# Exploring a minibinder for Kluyveromyces KLLA0B13541p

The starting design is a 77-residue minibinder whose helices rest against the target's helices, while an acidic loop runs alongside a target strand. The target is KLLA0B13541p from Kluyveromyces, possibly just one domain of it.

Target sequence: MEDVLRDVLDRNKKVLVIAVGVKARSFFEQDLRENKTHFFNSIDDIVRGRSNVRILFLDKLQYLYMYLTYVEIELQNKGNTSMCYEEIIIYGLESLLMTKEQLESEETQKTLDLSISQLRHCNLILHGSLRLENQYAVRIRMVSATDLGMMSQGWKNLTEYWQYVYSIKDS

Starting binder: MSDADADEDEKKAKKIKKKLAKLAYEFMKGIKKAEKKDDDDDDDDFFDVVDFPDNDDLDDAYDEAYDEYDELARRAA

Predicted starting complex, target first:
Amino acid sequence: MEDVLRDVLDRNKKVLVIAVGVKARSFFEQDLRENKTHFFNSIDDIVRGRSNVRILFLDKLQYLYMYLTYVEIELQNKGNTSMCYEEIIIYGLESLLMTKEQLESEETQKTLDLSISQLRHCNLILHGSLRLENQYAVRIRMVSATDLGMMSQGWKNLTEYWQYVYSIKDS
Amino acid sequence: MSDADADEDEKKAKKIKKKLAKLAYEFMKGIKKAEKKDDDDDDDDFFDVVDFPDNDDLDDAYDEAYDEYDELARRAA
Repeated sequence: MEDVLRDVLDRNKKVLVIAVGVKARSFFEQDLRENKTHFFNSIDDIVRGRSNVRILFLDKLQYLYMYLTYVEIELQNKGNTSMCYEEIIIYGLESLLMTKEQLESEETQKTLDLSISQLRHCNLILHGSLRLENQYAVRIRMVSATDLGMMSQGWKNLTEYWQYVYSIKDS
Repeated sequence: MSDADADEDEKKAKKIKKKLAKLAYEFMKGIKKAEKKDDDDDDDDFFDVVDFPDNDDLDDAYDEAYDEYDELARRAA
């Protein structure tokens, strides 16, 4: 995540980061604060951070879905001029699908059994994100908050399903 | 499923989608309120931070509407 933020600051991009779950929150509230002087190298970095980067903490899948639904409604009603961000970064979505035990474990080979409700919410979020990208030209980026070498199995299954349904070319 | 049942399910789905859109609007009102709260006292933040607190009333209304919509959408598939 630091590399993504470094690029955003260096390119002077206006970005919304939707930090979901405890790992994403910990990055902004603890890890980044502990490295404050090392990450922000200049007064320009500080000014750009405050003016160009908004962090929105959401703790639930439904809040993320409601946010994306609102964005789509505004774009439908008002057009692309209603989008004030060059990019929306969804950070740590997979951590909302994990138990505390799974999040605290450093195992790289986890099986994640999604409930039917979790799967349906994730489907709506991913489908909404793809609609925003393909129909409204909104740039959306998914960033993992877990240090897994691969996405969790539940996340992989979900993304493969949507790639099959929509024949997504860009990933 | 009869044609009358399918028509009624379709009307229910549209009504529930309007409820979810209305809840998304109420959610965004909460976001804007949280934005105003964060302006006052946080010199230590690098970024413009908005922390949306859990809202049990919004959660309950959403869960009710979403469960109905999700069931209808899956039956129609």

All structures are predicted, and each swap's effect is inferred from a computed assessment of the interface rather than measured. Swaps are always in the binder, and each design is compared with the baseline, the best design so far.

## 1. What does Tyr66 to Asp do?

Tyr66, in the binder's third helix, packs against target His121 and Leu124. The design scores level with the baseline, which stays. Asp66 forms a salt bridge with target Arg120, perhaps offsetting the lost packing.

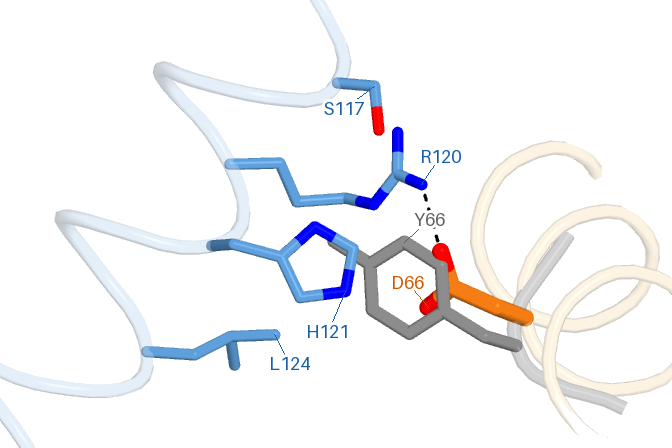
Tyr66 to Asp near target Arg120, His121 and Leu124, with the old side chain gray, the new one orange and target residues blue. Throughout, dashed lines are the polar contacts of just the one model drawn; only those that persist from model to model count as bonds in the text.

## 2. How do Leu23 to Gly, Asp44 to Phe and Asp48 to Glu fare?

Leu23, in the first helix, grazes target Met66. In the loop, Asp44 makes a backbone hydrogen bond to target Lys36, while Asp48 pairs with the target's strand and salt-bridges its Arg54. This combination scores below the baseline. No reliable pose emerges, so the cause is unclear, though glycine can destabilize a helix.

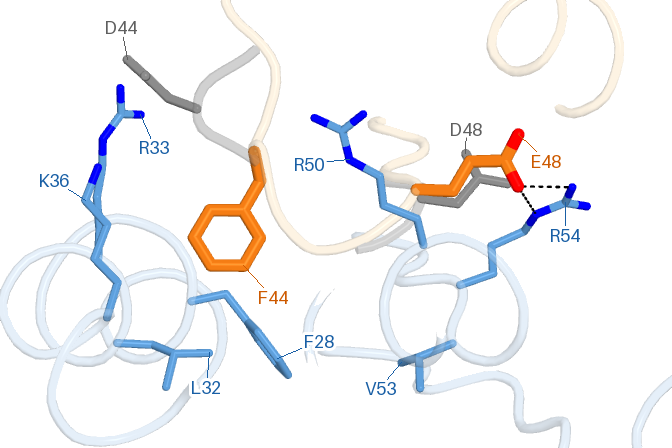
Asp48 to Glu and Asp44 to Phe near target Lys36, Val53 and Arg54.

## 3. What about Glu35 to Lys, Tyr62 to Phe and Asp70 to Asn?

Glu35, in the second helix, salt-bridges target Arg54. In the third, Tyr62 packs on and hydrogen-bonds to target His121, and Asp70 salt-bridges target Arg120. The result scores below the baseline. Its placement is uncertain, but each swap removes a group that made a polar contact, so any could contribute.

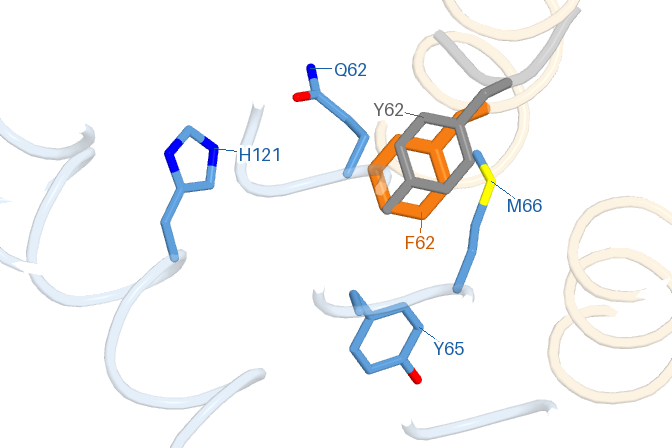
Tyr62 to Phe among target Gln62, Tyr65, Met66 and His121.

## 4. What follows from Lys15 to Glu, Phe46 to Asp and Ala73 to Leu?

Helical Lys15 and Ala73 make no lasting contact, while loop residue Phe46 lies against target Leu32, Lys36 and Phe40. The design roughly ties the baseline and is not kept. Asp46 loses the Leu32 contact but salt-bridges Lys36, apparently an even trade. The other two positions still make no steady contact.

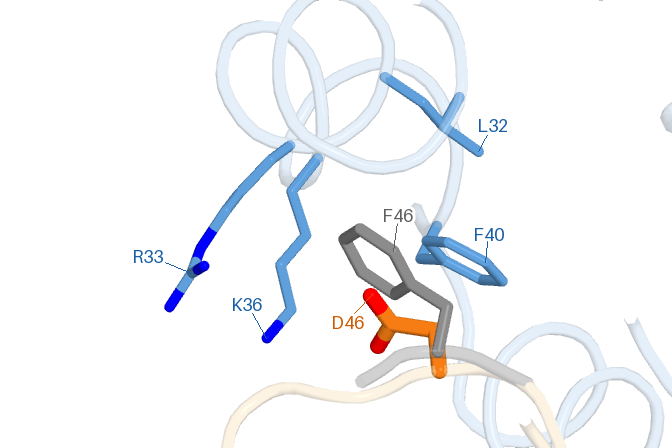
Phe46 to Asp beside target Leu32, Lys36 and Phe40.

## 5. How do Asp48 to Asn, Val50 to Ile and Tyr66 to Asp combine?

Asp48 salt-bridges target Arg54, its loop neighbor Val50 packs on target Arg54 and Leu56, and Tyr66 meets target His121 and Leu124. They come out about even with the baseline, which stands. Asn48 exchanges the salt bridge for hydrogen bonds to target Arg50, Ile50 keeps valine's contacts, and Asp66 again pairs with target Arg120. Gains and losses seem to balance.

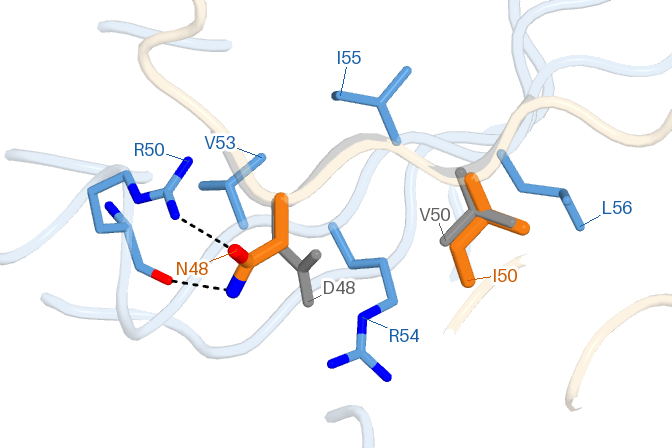
Asp48 to Asn and Val50 to Ile along target Arg50, Arg54 and Leu56.

## 6. What happens with Val50 to Ala and Leu58 to Lys?

Val50 covers target Arg54 and Leu56, and Leu58, in the third helix, touches target Met66. The pair scores below the baseline. Ala50 retains only its backbone hydrogen bonds and Lys58 finds no stable partner, so lost hydrophobic packing at either position is a likely cause.

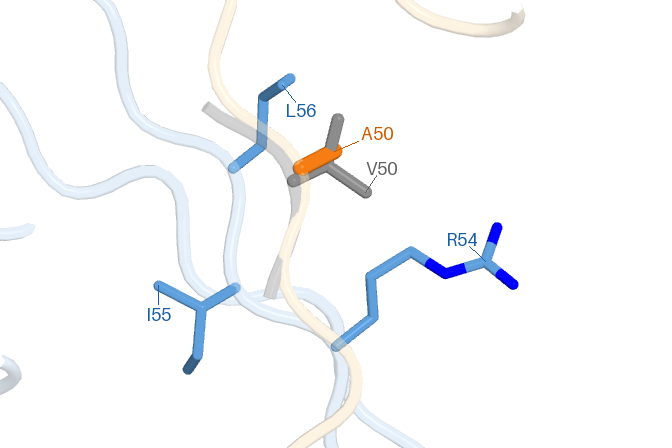
Val50 to Ala beside target Arg54, Ile55 and Leu56.

## 7. What does Ala21 to Arg do?

Ala21, in the first helix, only just reaches target Ile73. The swap scores above the baseline and is carried forward. Arg21 packs against Ile73, probably because its long hydrocarbon stem spans a gap that alanine leaves open.

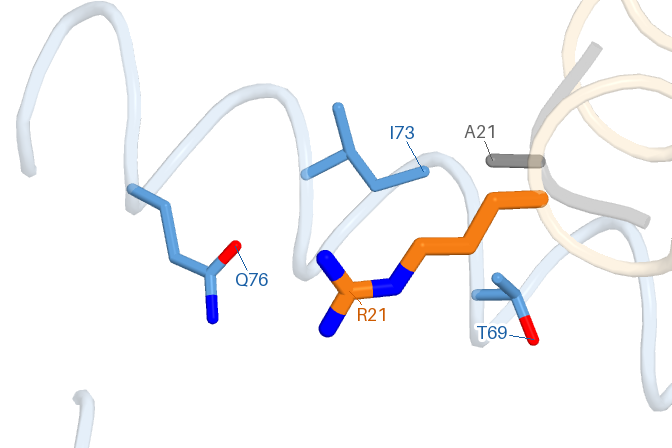
Ala21 to Arg near target Thr69, Ile73 and Gln76.

## 8. What about Phe27 to Gln, Asp42 to Gln and Ala73 to Gln?

Phe27, in the first helix, nestles among target Leu58, Tyr63, Met66 and Tyr67. Loop residue Asp42 brushes target Arg50, and Ala73 now touches target Arg120. This design scores below the baseline. Gln27 keeps only Met66, Gln42 has no steady partner, and Gln73 still meets Arg120. Losing the aromatic ring from a hydrophobic patch is the likeliest cause, though it is not tested alone.

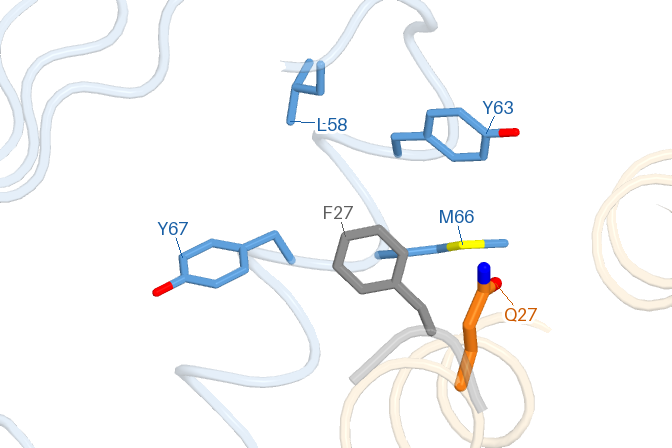
Phe27 to Gln among target Leu58, Tyr63, Met66 and Tyr67.

## 9. How do Met28 to Phe, Phe46 to Asp and Asp48 to Asn fare?

Met28, in the first helix, rests on target Tyr67 and Tyr70. Phe46 lies on target Lys36 and Phe40, and Asp48 salt-bridges target Arg54. Together the swaps score above the baseline, and all three are kept.

Phe28 additionally reaches target Leu58 and Met66, Asp46 salt-bridges Lys36, and Asn48 hydrogen-bonds to the backbone of target Arg50. Binder Arg21 also gains a salt bridge with target Glu72. Both loop swaps appeared earlier in designs that tied, which hints at Phe28 filling the hydrophobic patch but does not isolate it.

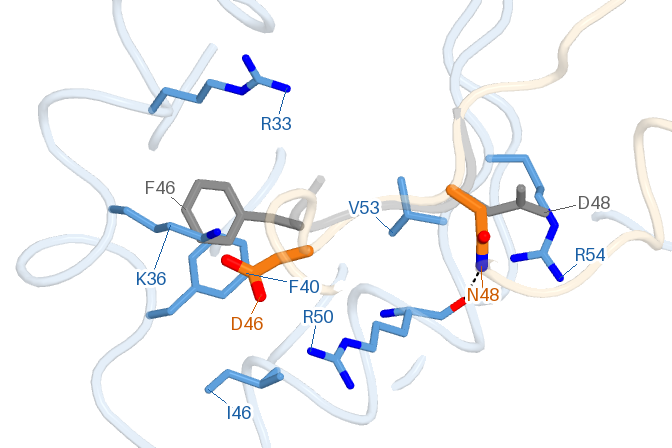
Phe46 to Asp and Asp48 to Asn near target Lys36, Phe40, Arg50 and Arg54.

## 10. What does Val49 to Thr do?

Val49, in the loop, packs against target Phe57. With threonine, the design scores below the baseline. Thr49 touches both target Ile55 and Phe57, so lost local contacts do not explain this. A hydroxyl may be poorly suited to those nonpolar neighbors.

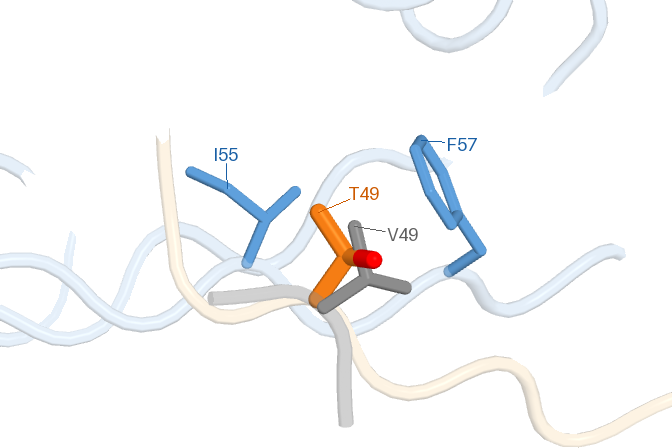
Val49 to Thr beside target Ile55 and Phe57.

## 11. What follows from Phe28 to Met, Glu35 to Gln and Asp70 to Glu?

Phe28 contacts target Leu58, Met66, Tyr67 and Tyr70. Glu35 now hydrogen-bonds to target Tyr67 and packs on target Tyr85, while Asp70 salt-bridges target Arg120. The trio scores far below the baseline. Met28 retains only Tyr67 and Tyr70, Gln35 merely skims target Arg54, and Glu70 preserves the salt bridge. The losses at 28 and 35 are plausible causes, but cannot be separated.

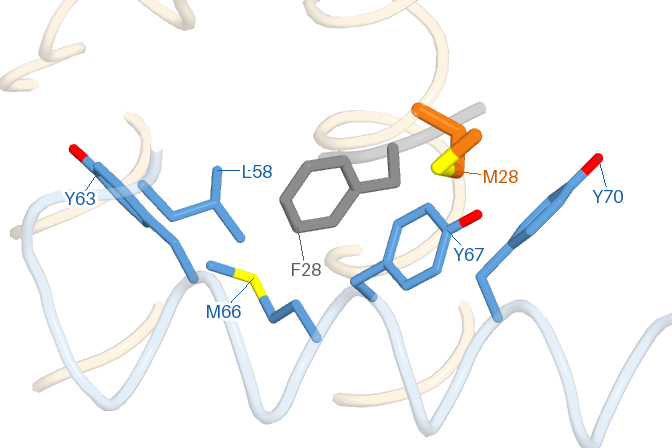
Phe28 to Met near target Leu58, Met66, Tyr67 and Tyr70.

## 12. What happens with Leu23 to Phe and Phe47 to Gln?

Leu23 hardly meets target Met66, whereas loop residue Phe47 sits in a pocket that includes target Leu5, Phe28, Leu32, Phe40, Val53 and Ile55. The design scores far below the baseline. The prediction gives no dependable pose. Putting a polar amide in place of this buried ring is the probable cause, although Phe23 may contribute.

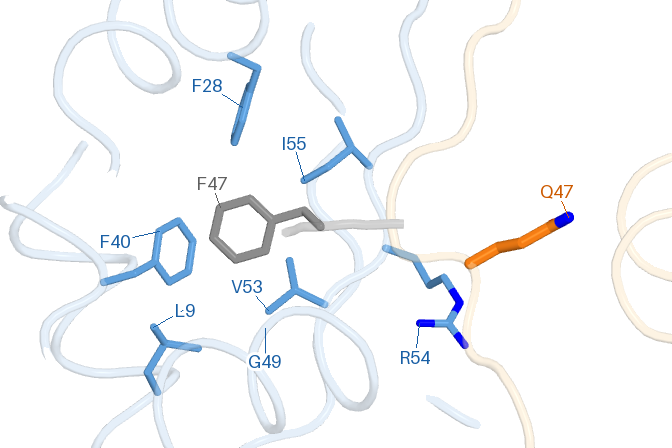
Phe47 to Gln, overlaid on the earlier design's pose, among target Phe28, Phe40, Val53 and Ile55.

## 13. How do Asp54 to Ala and Ala73 to Met combine?

Asp54, in the loop, lightly touches target Tyr63, and Ala73 lies against target Arg120. This pair scores above the baseline and replaces it. Ala54 packs on Tyr63, and Met73 maintains the Arg120 contact. A nonpolar group may suit the tyrosine ring, and methionine may cover more of arginine's stem; either could account for the gain.

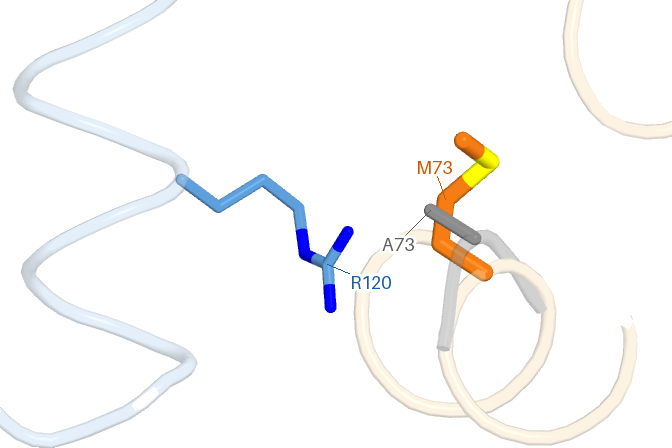
Ala73 to Met beside target Arg120.

## 14. What does Asn48 to Gly do?

Asn48 hydrogen-bonds to the backbones of target Arg50 and Ile55 and packs on target Arg54. The design scores about the same, leaving the baseline in place. Gly48 makes backbone hydrogen bonds with target Val53 and Ile55, suggesting that strand pairing matters more here than the side chain.

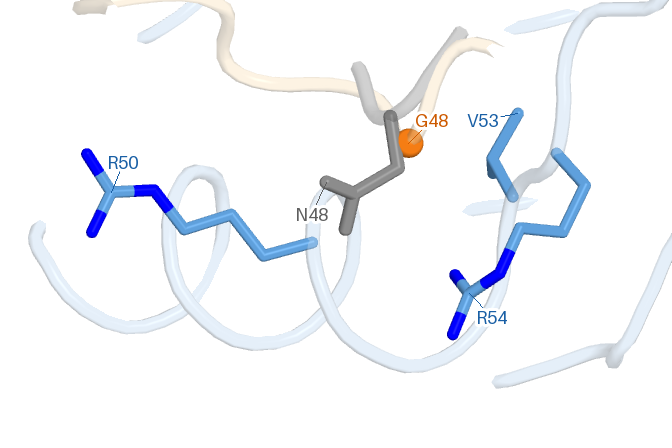
Asn48 to Gly near target Arg50, Val53 and Arg54.

## 15. What about Val49 to Thr and Ala54 to Gly?

In the loop, Val49 rests on target Phe57 and Ala54 on target Tyr63. These swaps score far below the baseline. Thr49 again meets target Ile55 and Phe57, while Gly54 scarcely reaches Tyr63. Threonine was already unfavorable alone, and glycine may compound that by removing packing and loosening the loop.

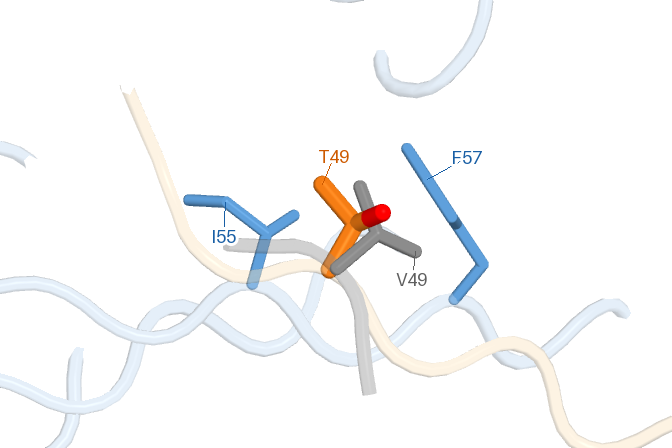
Val49 to Thr next to target Ile55 and Phe57.

## Which design is best overall?

Design 13 scores far above the start, with a confidently predicted interface. It carries Ala21 to Arg, Met28 to Phe, Phe46 to Asp, Asp48 to Asn, Asp54 to Ala and Ala73 to Met.

Final binder: MSDADADEDEKKAKKIKKKLRKLAYEFFKGIKKAEKKDDDDDDDDDFNVVDFPANDDLDDAYDEAYDEYDELMRRAA

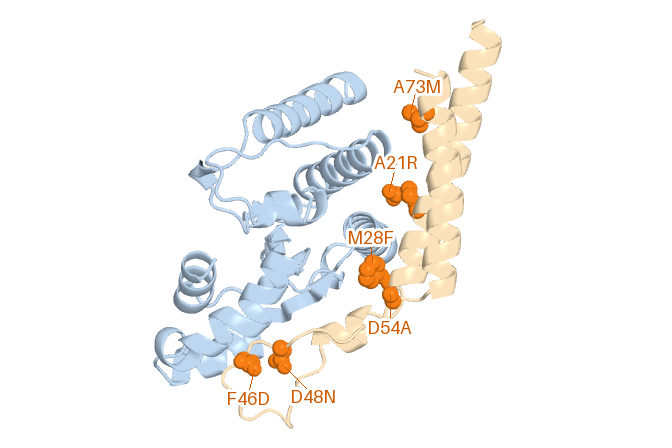
The final complex, with the target pale blue, the binder pale orange and side chains that differ from the start as orange spheres.

## What does this target want from a binder?

The predictions favor aromatic rings at binder position 47, in the target's hydrophobic pocket, and at 27 and 28, around target Met66. They favor nonpolar side chains at 49, 50 and 54, a long one at 21 to reach target Ile73, and backbone pairing with target Ile55. Glu35, Tyr62 and Asp70 supply polar contacts worth preserving, while binder positions 46, 48 and 66 appear more tolerant.

Much of this rests on combined swaps, but the predictions argue against polar replacements at binder positions 27, 47 and 49, and against trimming the side chains at 50 and 54 until they no longer pack.